Scientist: The target is a rubrerythrin diiron-binding domain-containing protein from unclassified Deltaproteobacteria, possibly a single domain of it.

Its sequence is: MTQYNPAELLQFAVSIEKNGERFYRKAKELTEDEEVRKLFHWLALEEVKHDRVFSKVLERTETFESMEQFPAEYFEYLRAFVENVVFTPERMDEIAAKIRDSRTAIEFAMQREKDTILFYFELREHVVEEDRYMVEQIIREERVHYSSLARLLEQLED

The starting minibinder, 73 residues long, is: GLSDRKLNPEEIEEFGIMLADRFSFRIFLKLFNILESAKSEEEVEREIAKVVEDPEDLELAIDLVKGIWRSLQ

Co-folded model of the target and the binder:
């Protein structure tokens, strides 16, 4: 069993959202389709909103010194999962090089949204009841992000 | 409104975040298109009123979009 502060999971959420903002702004730069560019712009702003929400929850959580115990394998899973969605600058450059058109950009975005939703389901289980509603609301918004991307992808393939 | 002066880039982004927070992507896209096409503040107000029905949302959308529009002129 490994002890950790619940604030660590919220720090991961903040990192995911900051990385998401950078990803969407970069994807916008690499895309010529105006509707796709406007969707990526909106998604970047949505990520800033989510960053602010999680940062506020983190500030409240950091004032409580509580520890939870997890199996070591569970914490290793959470850390490894976050590392797949929070890109280093070098990783971001690699992804940008693979973005050859709007279709590729949307496909990367959709995978990122799925991975983010999966993490937030785990996070939801580890926040206090007052914050659970907020995490659930963000999950619903991430689902809307995914469907908006999927819809635009269908339009491009037709 | 929230500002009658030209906004700096950080303020423009803040207004954009407020629009994205309040409105769906469909409405955001329409507001963004108005921002790009309008030739006057009166046109901005008139076109937003065709898109946003709720009075409180309408007042907010007009304030935010006009602020951005002035700053891009």
């Amino acid at each position: 069993m490994t002890q950790y502060n619940p604030a660590e999971l919220l720090q991961f959420a903040v990192s995911i959202e900051k990385n998401g903002e950078r990803f969407y702004r970069k994807a916008k730069e690499l895309t010529e389709d105006e509707e796709v560019r406007k969707l990526f712009h909106w998604l970047a702003l949505e990520e800033v909103k989510h960053d602010r929400v999680f940062s506020k929850v983190l500030e409240r959580t950091e004032t409580f010194e509580s520890m939870e115990q997890f199996p070591a394998e569970y914490f290793e899973y959470l850390r490894a999962f976050v590392e797949n969605v929070v890109f280093t600058p070098e990783r971001m450059d690699e992804i940008a090089a693979k973005i050859r058109d709007s279709r590729t950009a949307i496909e990367f975005a959709m995978q990122r949204e799925k991975d983010t939703i999966l993490f937030y389901f785990e996070l939801r289980e580890h926040v206090v009841e007052e914050d659970r509603y907020m995490v659930e609301q963000i999950i619903r918004e991430e689902r809307v992000h995914y469907s908006s991307l999927a819809r635009l992808l269908e339009q491009l393939e037709d | 409104g929230l500002s009658d002066r030209k906004l700096n880039p950080e303020e423009i982004e803040e207004f954009g975040i407020m629009l994205a927070d309040r409105f769906s992507f469909r409405i955001f896209l329409k507001l963004f298109n108005i921002l790009e096409s309008a030739k006057s503040e009166e046109e901005v107000e008139r076109e937003i009123a065709k898109v946003v029905e709720d009075p409180e949302d309408l007042e907010l959308a007009i304030d935010l979009v006009k602020g951005i529009w002035r700053s891009l002129q």

Where do they meet?

Colleague: On a helical surface where target Leu39, His41, Trp42, Leu45 and Val48 lie among charged residues, including Arg25, Glu35, Lys38, Lys49 and Arg52. The binder faces it with its first two helices. All structures and binding effects here are computed predictions, so experiments might show something different.

Scientist: True or false: a variant with Asp21→Ser in helix 1 and Phe32→Tyr in helix 2 would outperform the starting binder.

Colleague: True, by a wide predicted margin, and it becomes the baseline. Ser21 gives up a salt bridge to target Lys49, while Tyr32 keeps the packing against target Lys38 and adds His41. The backbone of binder Phe23 also gains a hydrogen bond to target Trp42. Neither edit can take sole credit.

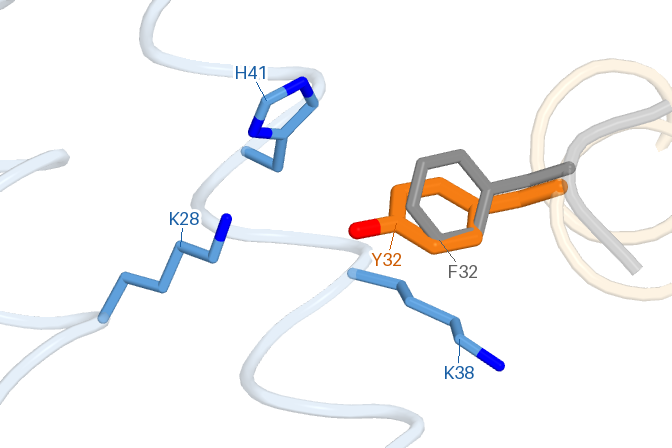
Phe32→Tyr, with the old side chain gray, the new one orange, and target Lys28, Lys38 and His41 blue. Throughout, dashed lines are the polar contacts of just the one model drawn; the discussion ignores those that don't recur across predictions.

Scientist: What would you anticipate from Asn33→Asp in helix 2?

Colleague: A steep decline in predicted binding, so Asn33 stays. Its hydrogen bond to target Lys38 becomes a salt bridge, but binder Tyr32 leaves that lysine and Phe23 loses its backbone bond. The new charge pair may come at the expense of the surrounding fit.

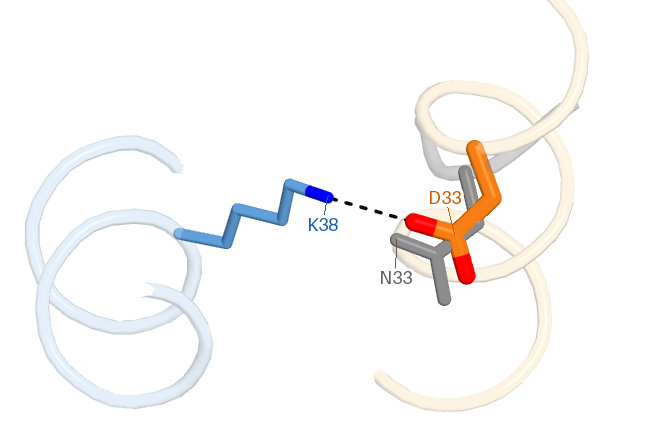
Asn33→Asp beside target Lys38.

Scientist: Does Phe25→Met in helix 2 bring stronger binding?

Colleague: No, modelled binding weakens greatly. The ring rests against target Lys38, Leu39 and Trp42; methionine keeps the latter two and reaches Ser148. Binder Phe23 loses its backbone bond, and Leu29 parts from target Glu35. A flexible chain probably replaces a broad ring poorly.

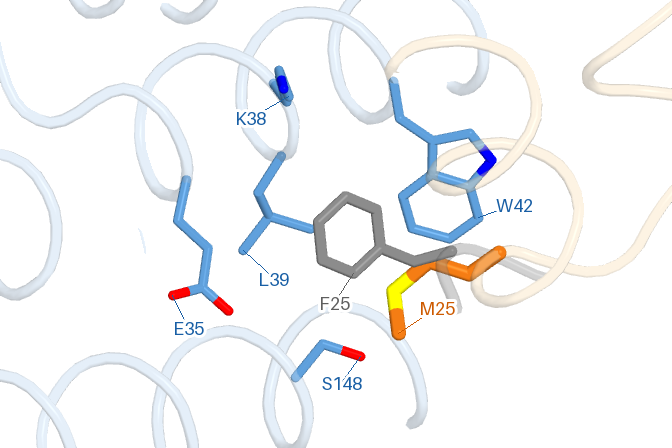
Phe25→Met with target Glu35, Lys38, Leu39, Trp42 and Ser148.

Scientist: Could Glu13→Lys with Ala20→Gln, both in helix 1, weaken the interaction?

Colleague: Yes, severely, according to the prediction, which finds no reliable placement for this binder. In the baseline, Glu13 pairs with target Arg25 and Ala20 sits against target Leu45. Charge repulsion, crowding or both could be responsible.

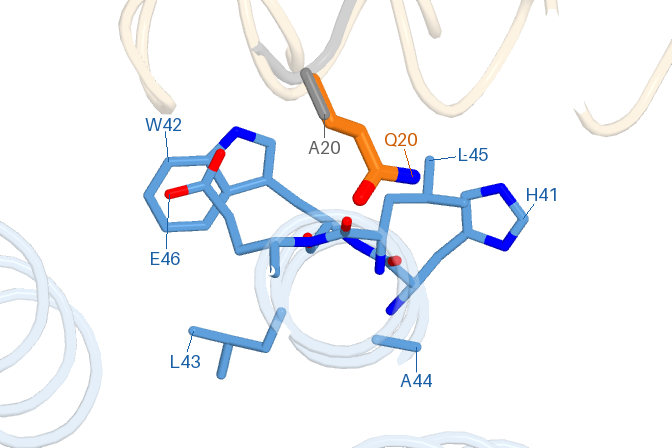
Ala20→Gln overlaid on the earlier pose, near target Trp42, Leu45 and Glu46.

Scientist: True or false: Leu29→Lys in helix 2 would beat the baseline.

Colleague: False, it is predicted to fall far short. Leucine lies against target Glu35 and Lys38, whereas lysine finds no lasting partner. A positive charge may be unwelcome so near target Lys38.

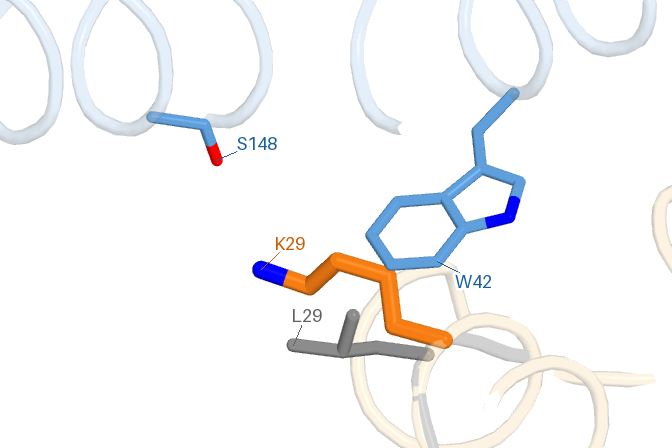
Leu29→Lys, with the old binder overlaid on the new pose and target Trp42 and Ser148 shown.

Scientist: What would you expect from Leu29→His plus Glu36→Trp in helix 2?

Colleague: A large drop in computed binding. The edits remove both leucine's nonpolar side chain and the charge that pairs Glu36 with target Lys38. The variant's position is too uncertain to describe new contacts, and the two effects can't be separated.

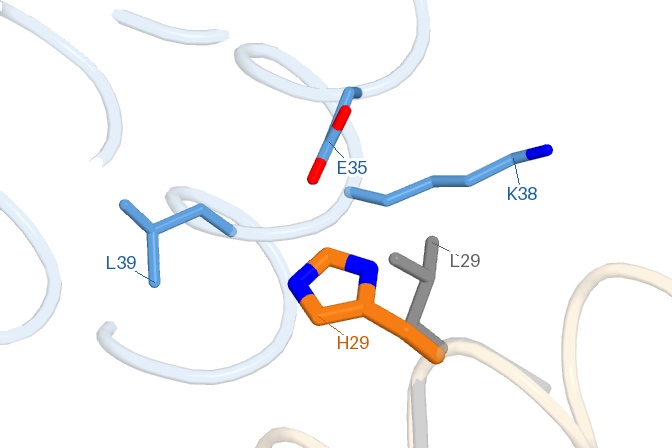
Leu29→His overlaid on the earlier pose, with target Glu35, Lys38 and Leu39.

Scientist: Does Tyr32→Thr strengthen binding?

Colleague: No, predicted binding roughly matches the baseline, which keeps Tyr32. Threonine still touches target Lys38 but not His41, and binder Glu36 no longer sits near the like charge of target Glu34. An aromatic ring seems dispensable here in this baseline.

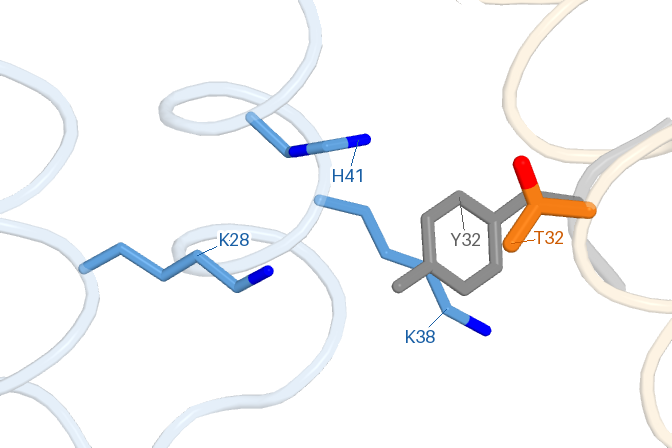
Tyr32→Thr with target Lys28, Lys38 and His41.

Scientist: Could Leu29→Glu weaken the interaction?

Colleague: Unlikely; it is predicted to strengthen it, and Glu29 joins the baseline. Glutamate keeps leucine's contact with target Glu35, loses the one with Lys38, and brings two negative charges close together. These contacts don't explain the gain.

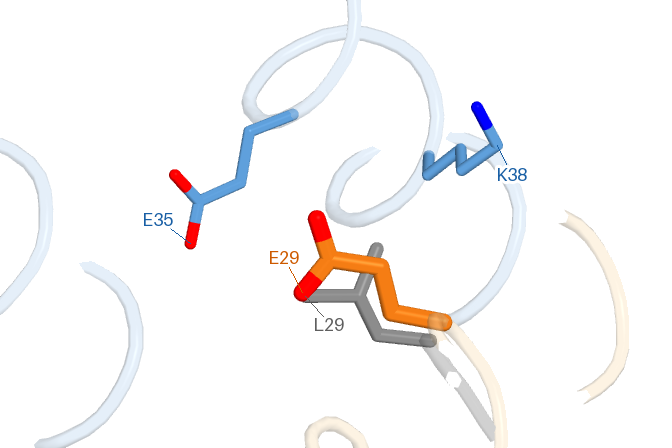
Leu29→Glu beside target Glu35 and Lys38.

Scientist: True or false: Glu36→Asp would outperform this baseline.

Colleague: False, the two are predicted to tie, so Glu36 remains. Either acid forms a salt bridge with target Lys38, which suggests that this pairing tolerates a shorter side chain.

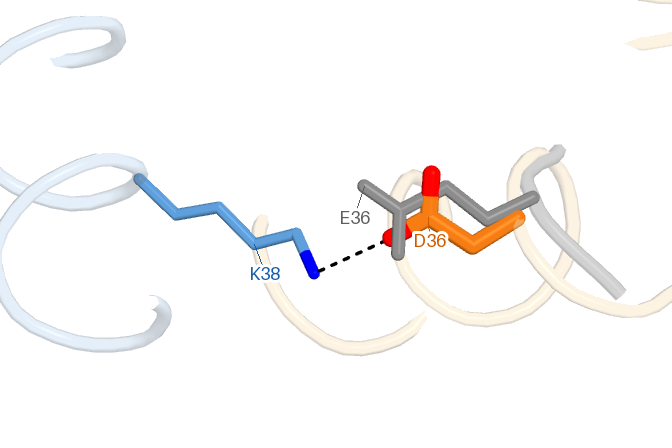
Glu36→Asp beside target Lys38.

Scientist: If you tried Glu13→Thr, what would you anticipate?

Colleague: Much weaker predicted binding, with no dependable bound arrangement. Glu13 sits near target Glu21, a like charge, but forms a salt bridge with Arg25. Short, neutral threonine can't reproduce that bridge, which apparently matters more than relieving the repulsion.

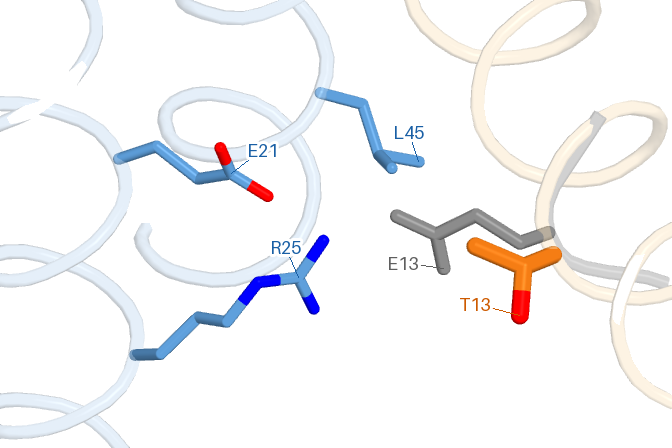
Glu13→Thr overlaid on the earlier pose, with target Glu21, Arg25 and Leu45.

Scientist: Does Glu14→Tyr in helix 1, together with Glu29→Asp, give stronger binding?

Colleague: No, computed binding falls sharply, and the binder's placement becomes uncertain. Tyrosine lacks the charge that pairs Glu14 with target Arg52, while aspartate shortens the side chain that meets target Glu35. Either could contribute.

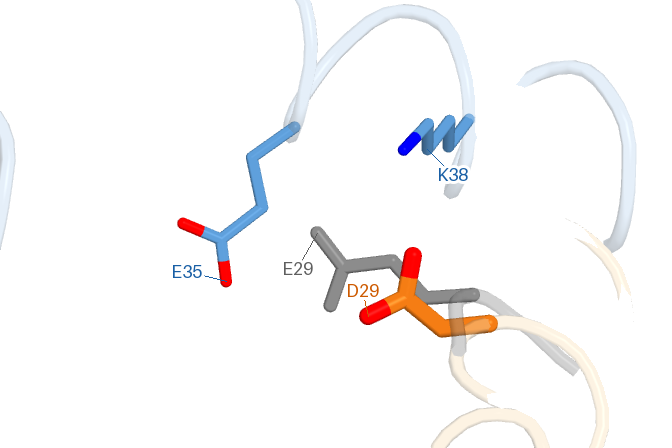
Glu29→Asp with target Glu35 and Lys38.

Scientist: Could Ser21→Ala with Glu29→Gln loosen the interaction?

Colleague: Yes, it is expected to weaken. Alanine, like serine, only grazes target Glu46 and Lys49. Glutamine merely brushes target Glu35 and Lys38, where glutamate packs against Glu35. That looser fit might matter, but so might the loss of serine's hydroxyl.

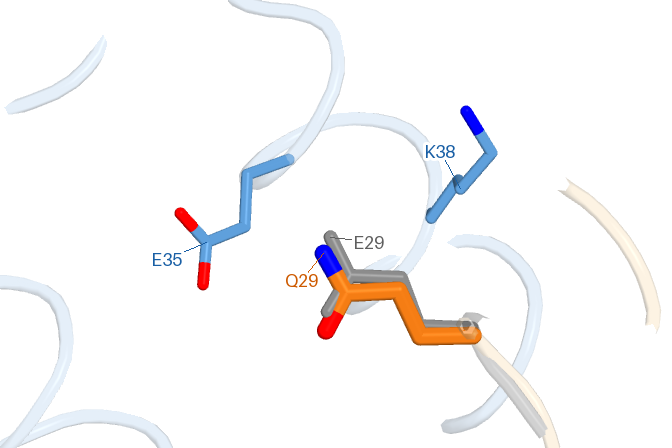
Glu29→Gln with target Glu35 and Lys38.

Scientist: True or false: Phe25→Ile would bind better than the baseline.

Colleague: False, it is predicted to do far worse, with no trustworthy pose. Phe25 in this baseline spans target Glu35, Lys38, Leu39 and Trp42. Isoleucine is also hydrophobic, so the ring's shape and reach probably count.

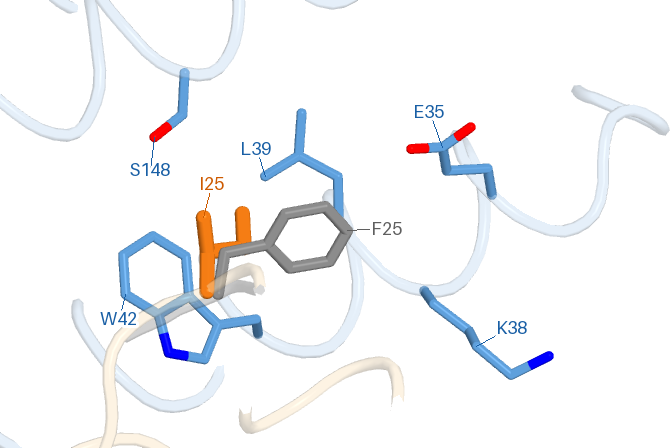
Phe25→Ile overlaid on the earlier pose, with target Glu35, Lys38, Leu39 and Trp42.

Scientist: What outcome would you expect for Glu14→Lys?

Colleague: A large predicted decline. The salt bridge to target Arg52 disappears, lysine makes no consistent contact, and binder Phe28 comes away from target His41. This single edit suggests that the acid opposite Arg52 is worth keeping.

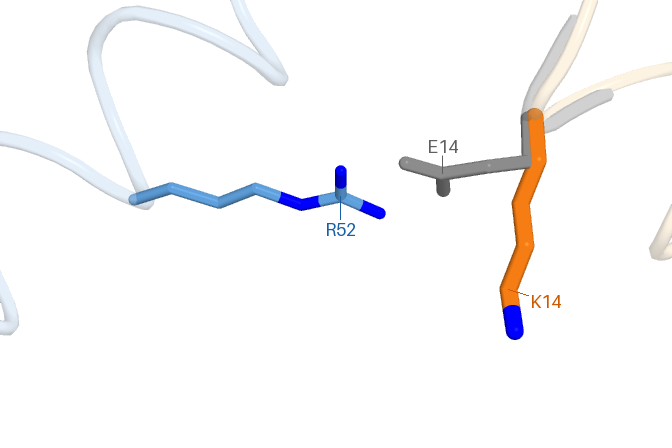
Glu14→Lys with target Arg52.

Scientist: Does Gly16→Trp in helix 1 bring about stronger binding?

Colleague: Yes, modelled binding strengthens, and Trp16 enters the baseline. Glycine hardly reaches target Leu45, whereas the indole ring lies against both Leu45 and His41. Binder Tyr32 gains a hydrogen bond to that histidine, although binder Ile17 leaves target Leu45 and binder Phe28 leaves His41. The added coverage seems to outweigh those losses.

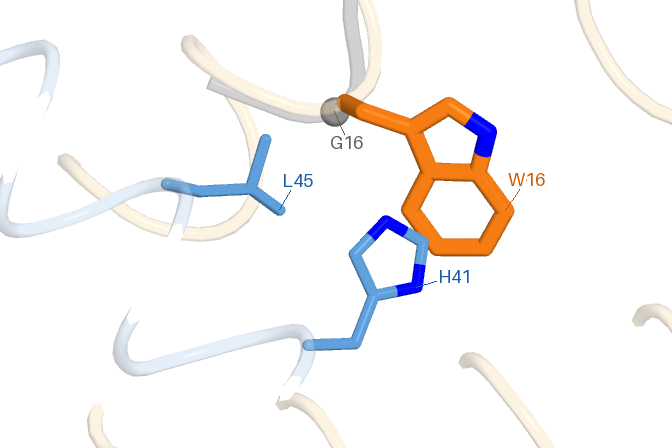
Gly16→Trp with target His41 and Leu45.

Scientist: Could Trp16→Glu weaken the interaction?

Colleague: Yes, that is the prediction, so Trp16 stays. Glutamate hydrogen-bonds to target His41 and touches Leu45. Binder Ile17 and Phe28 recover their earlier contacts, while Tyr32 loses its hydrogen bond. This patch appears to prefer a broad ring to a smaller, charged group.

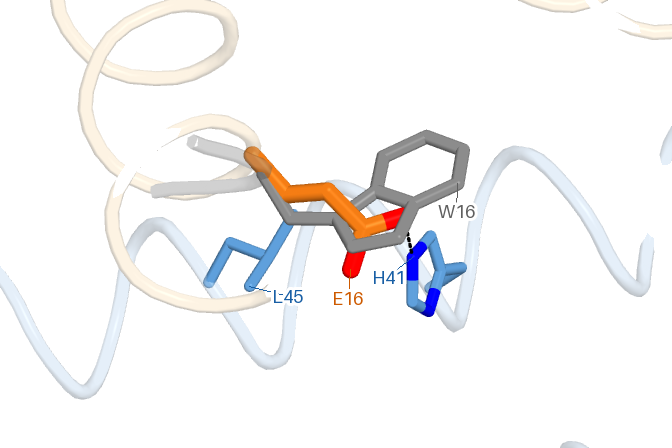
Trp16→Glu with target His41 and Leu45.

Scientist: True or false: Ser24→Phe in the loop, with Phe28→Leu in helix 2, would outperform the baseline.

Colleague: False, predicted binding is far poorer and the docking is unresolved. In the baseline, Ser24 skims target Trp42, and Phe28 rests on Trp42 and Leu45. Added bulk in the loop or the missing ring on the helix could each disturb that fit.

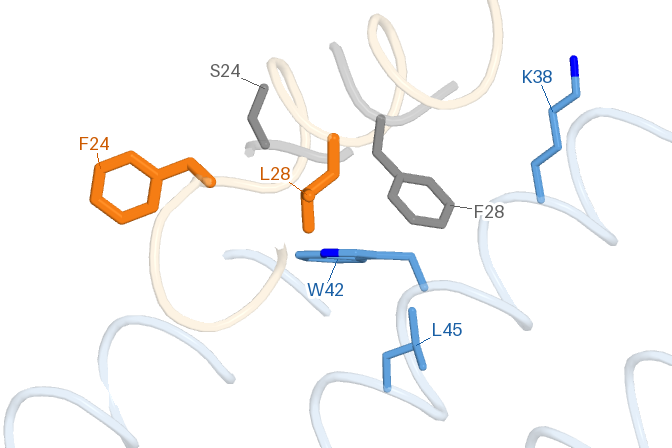
Phe28→Leu and Ser24→Phe with target Lys38, Trp42 and Leu45.

Scientist: What would you anticipate from Ala20→Val with Ser21→Gln?

Colleague: A steep fall in predicted binding. Ala20 touches target Leu45 and bonds to Trp42 through its backbone; valine packs against Trp42, Leu45 and Glu46. Gln21 leans on target Lys49, which serine only grazes. Binder Ile17 reaches target Arg52, and binder Glu29 trades packing on Glu35 for a salt bridge to Lys38. However, binder residues 20, 23 and 32 lose their hydrogen bonds, so the larger side chains may shift the binder out of a close fit.

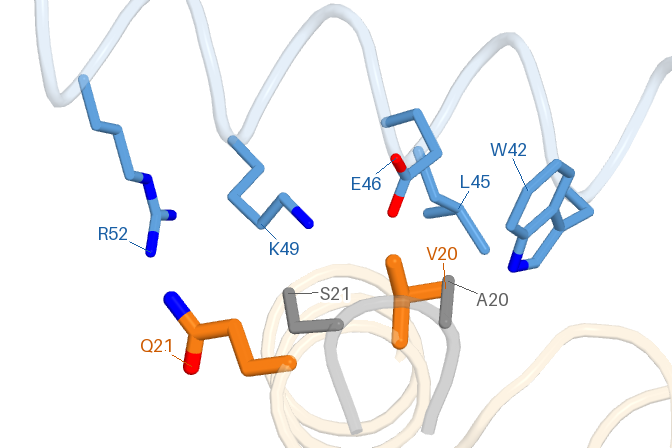
Ala20→Val and Ser21→Gln with target Trp42, Leu45, Glu46, Lys49 and Arg52.

Scientist: Does Phe25→Val improve binding?

Colleague: No, it is predicted to weaken greatly. Of the ring's target partners, valine keeps only Trp42. Binder Ala20 and Phe23 lose their backbone bonds to that residue, and Glu29 stops packing against target Glu35. The ring may help seat the neighbouring backbone.

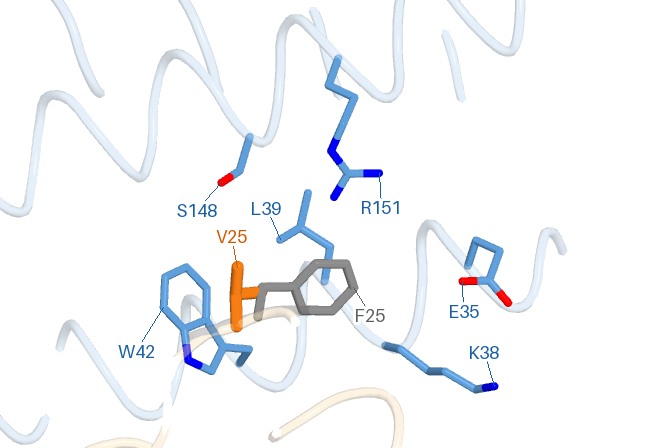
Phe25→Val with target Glu35, Lys38, Leu39, Trp42, Ser148 and Arg151.

Scientist: Which design comes out best overall?

Colleague: The one carrying Gly16→Trp, Asp21→Ser, Leu29→Glu and Phe32→Tyr. It is predicted to bind far better than the start, with a confidently modelled interface.

Its sequence is: GLSDRKLNPEEIEEFWIMLASRFSFRIFEKLYNILESAKSEEEVEREIAKVVEDPEDLELAIDLVKGIWRSLQ

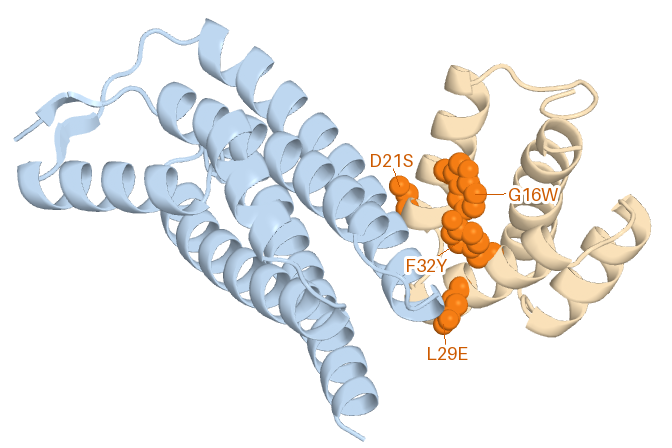
The final complex, with the target pale blue, the binder pale orange, and side chains that differ from the start as orange spheres.

Scientist: So what does this target want from a binder?

Colleague: The predictions favor an aromatic centre flanked by acids. Binder Phe25 covers target Leu39 and Trp42, and methionine, isoleucine and valine all substitute poorly. Binder Trp16 suits target His41 and Leu45 better than glycine or glutamate does. The favored design also keeps Phe28 against target Trp42 and Leu45, with small residues at binder positions 20, 21 and 24, around the backbone bonds to Trp42, although that evidence comes from paired edits.

Among the polar contacts, they favor binder Glu13 opposite target Arg25, Glu14 opposite Arg52, and neutral Asn33 beside Lys38. Binder position 36 accepts either acid, and position 32 accepts tyrosine or threonine, at least before Trp16 is added. Glutamate does best at position 29, for reasons the contacts leave unclear. The predictions argue against lysine at binder position 14 or 29, losing the acid at 13, and adding a salt bridge or bulk at the cost of the backbone bonds to target Trp42.